Researcher: The target is a DUF3846 domain-containing protein from Cyanobacteriota.

Target sequence: MLYALINSTGIHRLEVEEKLELADLQNRVGIAGEPAFIEYVRNQFPEPAIDLICDEEFLYKELPLTCITRRSIALGGQVIATACTDDGETIGLTEAQFQLVATNLIIASRI

Starting minibinder sequence: QEWVIQFKNPEEDADLLDKMLKEKDPALMAMLKQMGVSEEDFLKELEKAKAGGSSTMFFVGQQ

Here is the predicted structure of the unmutated complex.
């Protein structure tokens, strides 16, 4: 399963054996070992099946901005890009979908 | 601490950030605070990137 992980060091390929479930997403988006309530940000790419998942409280928590979409949506903290099935299931990206994410986000990173 | 902002389409992305800065986008404002970079300095770097056709902006934090 391929996902995109956007964090303070850039955009990364996240390859895992099994699809990420809700708890996995909450843990990976969370900070300091504390899972986060997540928000799905839809329709940010030419491919409508691609979602961005972020901490819904990133502004309140003052998490650093990590990416900005072409629709002027700024997201902070750790962000995961996933695909969505017709049944609403969160699944991994195809290689083409990953490339759309990688080429359609402004990335903010720390060195 | 150093920060990098990477554009994928320099002209479009720089114009997008300029608009967000003028509108005081809350996430962008929070990022500038974390970086220790003023709005004025961010705008200066943004204008330099636009003028030079650069796909990258580089900042040194004052924290």

Modeller: All structures and binding effects here are computed estimates, not measurements, and would need experimental confirmation.

Researcher: In the first round, are the binder mutations V4Q and L16Q together expected to enhance or reduce affinity?

Modeller: They are expected to do neither, so the start remains the working design. On the binder's first strand, Q4 keeps valine's backbone hydrogen bond to target S109 and its packing against target I111. In the first helix, Q16 trades leucine's packing against target R70 and S72 for a hydrogen bond to the backbone of target T69, possibly an even exchange.

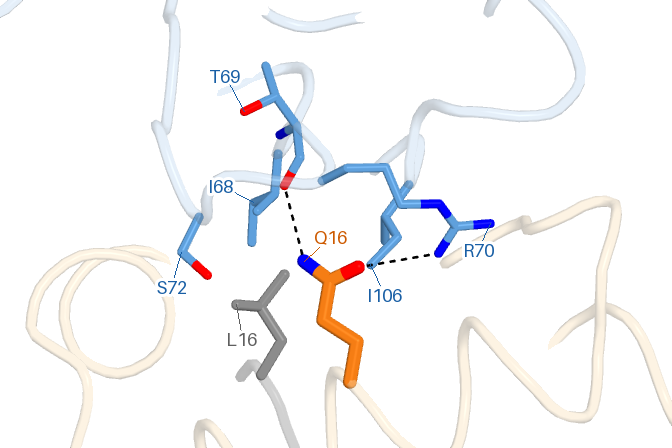
L16Q beside target T69, R70 and S72, with the old side chain gray, the new one orange and target residues blue. These views use one predicted model apiece and draw its polar contacts as dashes; the description keeps to bonds found in a majority of the models.

Researcher: Rate E2D with E12K as positive, negative or null for affinity.

Modeller: Null, by the prediction, and neither is kept. Binder D2 retains the backbone hydrogen bond and packing with target I111. Reversing the charge at position 12, in the first helix, removes a salt bridge to target R70, which seems dispensable here.

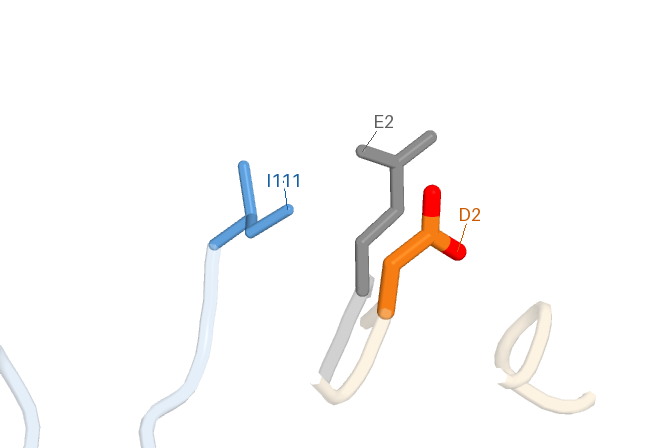
E2D beside target I111.

Researcher: Should I expect W3D with Q6F to boost binding?

Modeller: No, expect a decline, so both are dropped. On the first strand, binder D3 still lies against target R110 and adds a salt bridge to it, but F6 loses glutamine's backbone hydrogen bond to target I107. Weaker strand pairing or the missing tryptophan ring could outweigh the new charge pair.

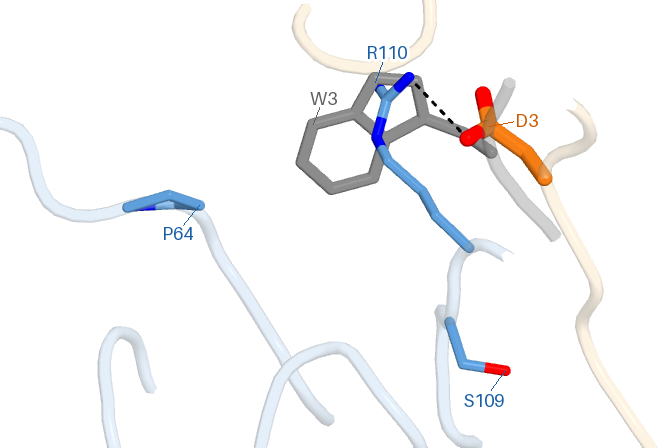
W3D beside target P64, S109 and R110.

Researcher: Is binding impaired by D25N?

Modeller: No, it's predicted to be preserved, and the working design stays as it is. This binder loop residue only grazes the target, at A74 before and S72 after, so removing its charge probably matters little.

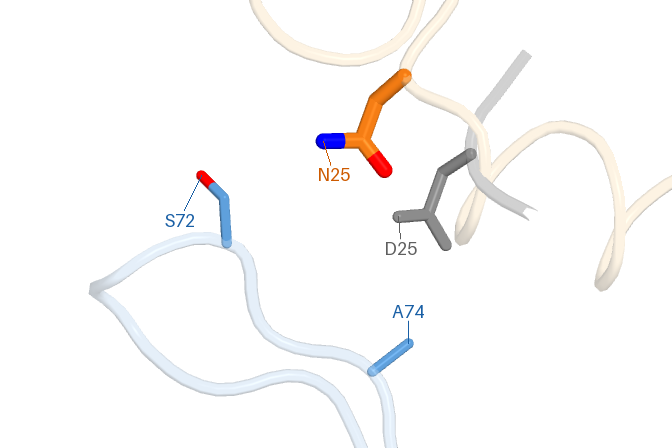
D25N beside target S72 and A74.

Researcher: Assess whether the D13H variant is likely to gain or lose affinity.

Modeller: Likely neither; computed affinity holds, and D13 stays. Histidine in the first helix gives up the salt bridge to target R70, keeps the packing against target I106 and adds contact with target N104, which may compensate.

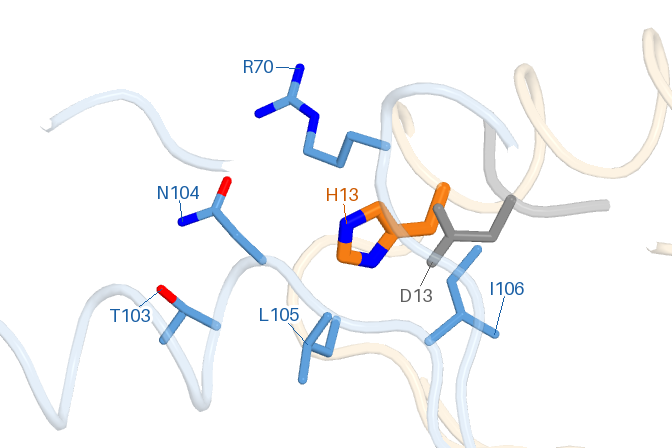
D13H beside target R70, N104 and I106.

Researcher: Could Q1H strengthen the binder's hold on the target?

Modeller: No, modelled binding stays level, so it isn't adopted. At the start of the first strand, histidine hydrogen-bonds to target R110 as glutamine does. It also rests against that arginine, with no evident benefit.

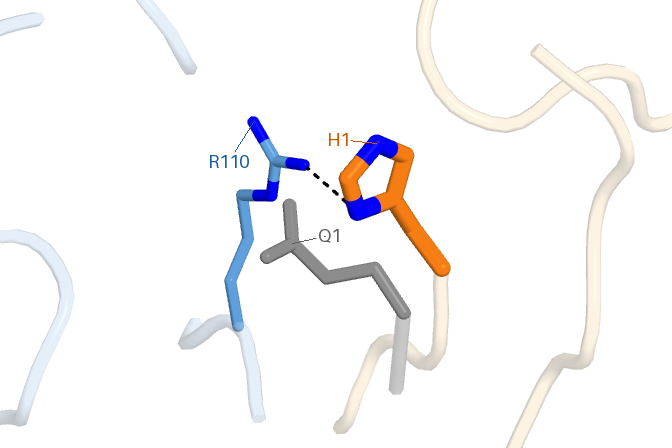
Q1H beside target R110.

Researcher: Is Q1S with M31L expected to be affinity-enhancing or affinity-reducing?

Modeller: Expected to be enhancing, and both enter the working design. Binder S1 keeps the hydrogen bond to target R110 with a smaller side chain. In the second helix, L31 holds methionine's contact with target L65 and also reaches target A108. Branched leucine may fit that hydrophobic patch better, though the gain can't be assigned to either mutation alone.

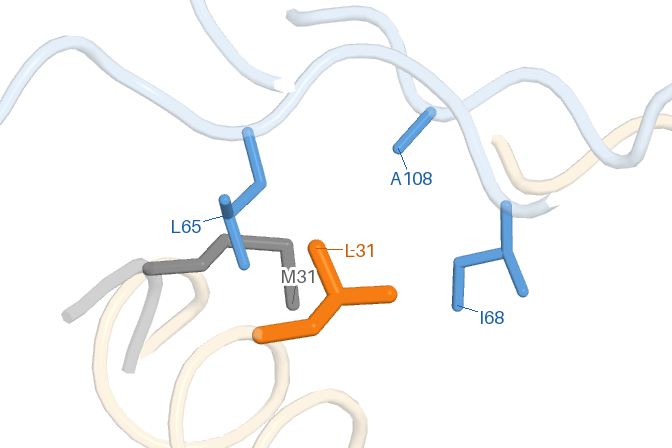
M31L beside target L65, I68 and A108.

Researcher: How would you rate S1R for affinity?

Modeller: Negative, according to the prediction, so S1 stays. Arginine lies against target R110, but the hydrogen bond is gone and two positive charges now sit close together. Repulsion is a plausible cause, since glutamine, histidine and serine all hydrogen-bond there instead.

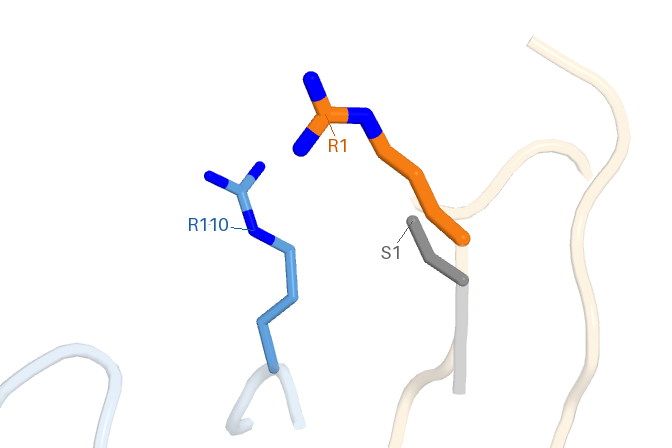
S1R beside target R110.

Researcher: Should I expect a boost from W3T with Q34M?

Modeller: No, expect a large decline; neither is carried forward. Binder W3 packs against target S109 and R110, which the small threonine hardly reaches. In the second helix, M34 keeps contact with target P64 but loses glutamine's packing against target L65 and the hydrogen bond to its backbone. Binder L31 also slips off target A108. This round alone can't apportion the damage.

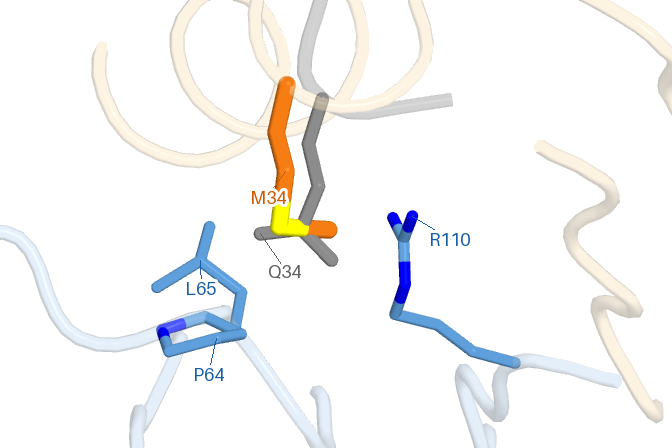
Q34M beside target P64, L65 and R110.

Researcher: Is binding impaired by D13S with D25N?

Modeller: Not at all; it's predicted to be enhanced, and both join the working design. Binder S13 keeps contact with target I106 but loses the salt bridge to target R70, and binder N9 also parts from that arginine. Position 25 still just brushes target S72. These contacts don't explain the gain, and D25N alone is neutral in the starting design.

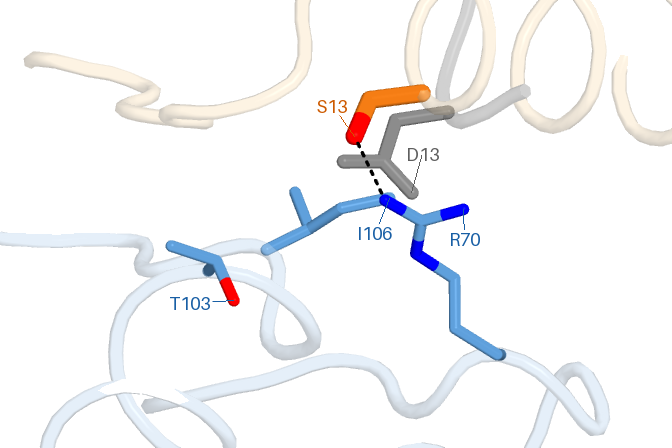
D13S beside target R70, T103 and I106.

Researcher: Is the I5W variant likely to gain or lose affinity?

Modeller: It's predicted to lose a great deal, so I5 stays. This first-strand isoleucine sits against target A108. Tryptophan additionally reaches target I68 and I106, while binder F7 gains contact with target I106 and binder L31 with target I68. The added contacts don't account for the loss; perhaps the bulky ring crowds the space beside the paired strands.

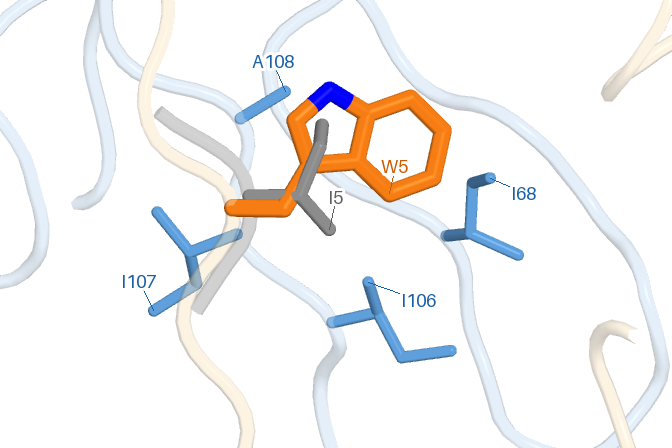
I5W beside target I68, I106 and A108.

Researcher: Could Q34M on its own boost binding?

Modeller: No, computed binding stays level, and Q34 remains. Methionine loses the hydrogen bond, and binder L31 again leaves target A108, but this time M34 packs against both target P64 and L65. That packing may be enough. It also points to W3T as the likelier source of the large decline when the two are paired, although the surrounding design differs.

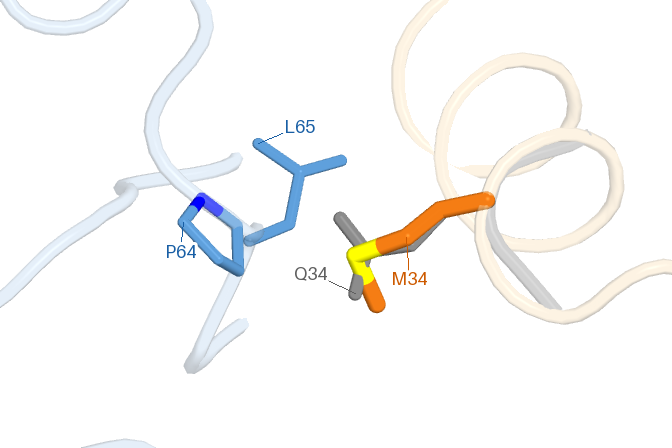
Q34M beside target P64 and L65.

Researcher: Are M20L and F58M together expected to enhance or reduce affinity?

Modeller: Expected to reduce it, so both are set aside. Binder M20, in the first helix, rests against target I68 and S72, which the shorter leucine only skims. On the second strand, M58 keeps phenylalanine's contact with target I111, and elsewhere binder L16 gains one with target I106. Lost reach at position 20 may be responsible, but so may the missing ring at 58.

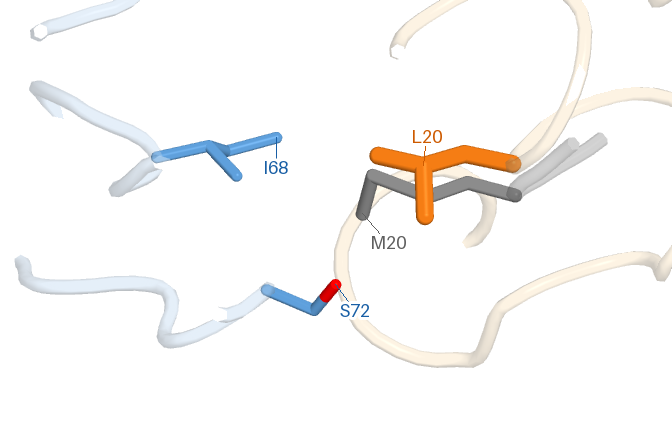
M20L beside target I68 and S72.

Researcher: Rate K8G as positive, negative or null for affinity.

Modeller: Positive, by the prediction, and G8 goes into the working design. In the loop after the first strand, lysine packs against target A102 and T103, whereas glycine only grazes them and target L105. Binder S13 also loosens from target I106. Reduced contact doesn't explain a gain, but glycine allows backbone angles that other residues resist and may relax the loop.

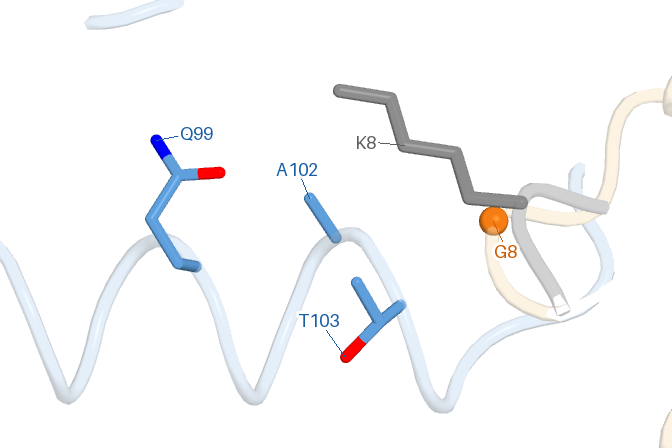
K8G beside target Q99, A102 and T103.

Researcher: Should I expect Q34V to boost binding?

Modeller: No, expect a decline, so Q34 is retained. Valine scarcely reaches target P64 and loses both the packing and the hydrogen bond at target L65, although binder S13 regains target I106. Since methionine is tolerated, the problem is probably valine's short reach, perhaps with its poorer fit to a helix.

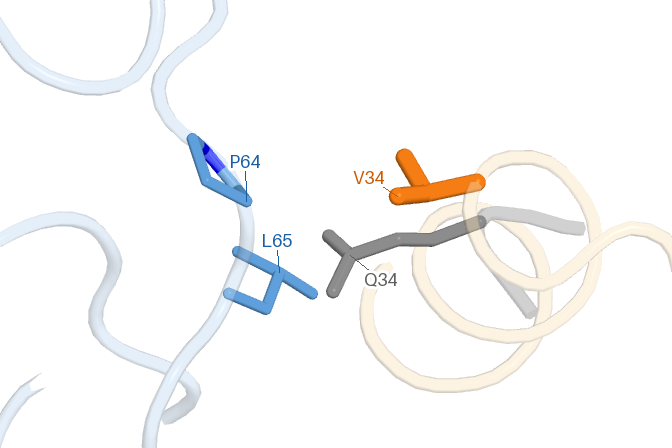
Q34V beside target P64 and L65.

Researcher: Is binding impaired by S13D, which puts the aspartate back?

Modeller: No, it's predicted to be enhanced, and D13 is carried forward. It restores the salt bridge to target R70 and packs against target I106. Binder E12 now leans on that arginine too, and binder G8 forms a backbone hydrogen bond with target L105. Removing this aspartate carries no apparent cost in earlier rounds, so its value seems to depend on context, possibly on the glycine in the loop.

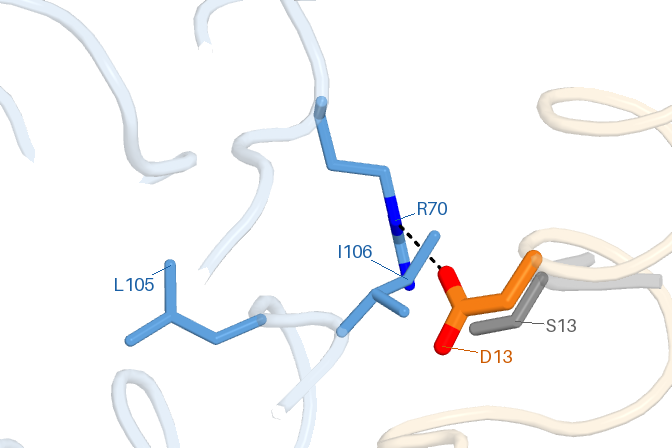
S13D beside target R70, L105 and I106.

Researcher: Assess whether L16Q with Q34I is likely to gain or lose affinity.

Modeller: A large loss is predicted, and neither is kept. Binder Q16 stays against target R70 and adds a hydrogen bond to the backbone of target T69. Binder I34 touches target P64 but loses both interactions with target L65, and binder A27 comes away from target A74. The valine result and the neutral first round with L16Q cast suspicion on Q34I, though it isn't isolated.

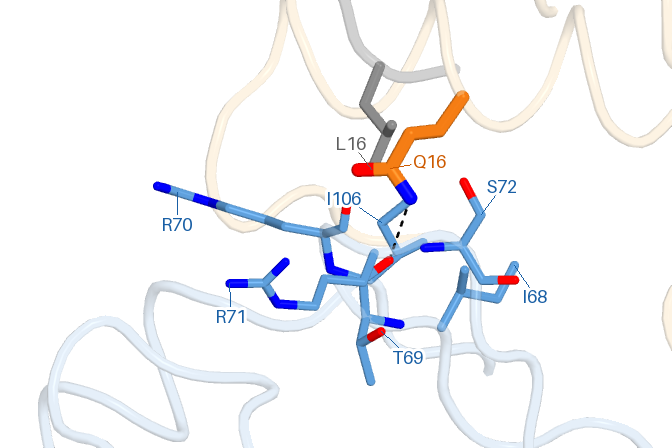
L16Q beside target T69, R70 and S72.

Researcher: Which design ranks best overall?

Modeller: The working design after S13D. It differs from the start by Q1S, K8G, D25N and M31L, and is predicted to bind far better, with a confidently modelled interface.

Final sequence: SEWVIQFGNPEEDADLLDKMLKEKNPALMALLKQMGVSEEDFLKELEKAKAGGSSTMFFVGQQ

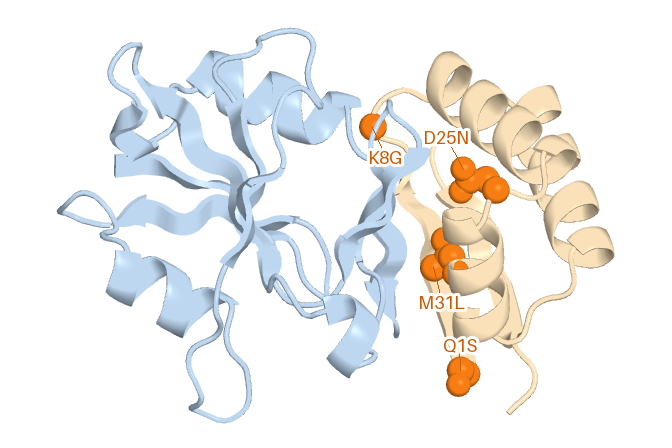
The whole final complex, with the target pale blue, the binder pale orange and side chains that differ from the start as orange spheres.

Researcher: What does this target want from a binder?

Modeller: The predictions favor a strand paired with the target's C-terminal stretch, with backbone hydrogen bonds from binder E2, V4, Q6 and the loop's G8 to target I111, S109, I107 and L105, respectively. Along it they favor an uncharged hydrogen-bonding partner for target R110 at position 1, probably a large aromatic at 3, isoleucine over a bulky ring at 5, and glycine at 8.

In the binder's first helix, E12 and D13 pair with target R70, though the aspartate's benefit appears only in the design carrying G8. Hydrophobic side chains supply much of the rest: binder L16 against target R70, L17 against I106, M20 against I68 and S72, A27 against A74, L31 against L65 and A108, and F58 against I111. Binder position 34 does best with a long side chain, glutamine or methionine, that reaches both target P64 and L65.

The predictions argue against arginine at binder position 1, tryptophan at 5 and beta-branched residues at 34. Less certainly, because the mutations come in pairs, they also disfavor shrinking W3, disturbing the backbone pairing at Q6, and replacing M20 and F58 together.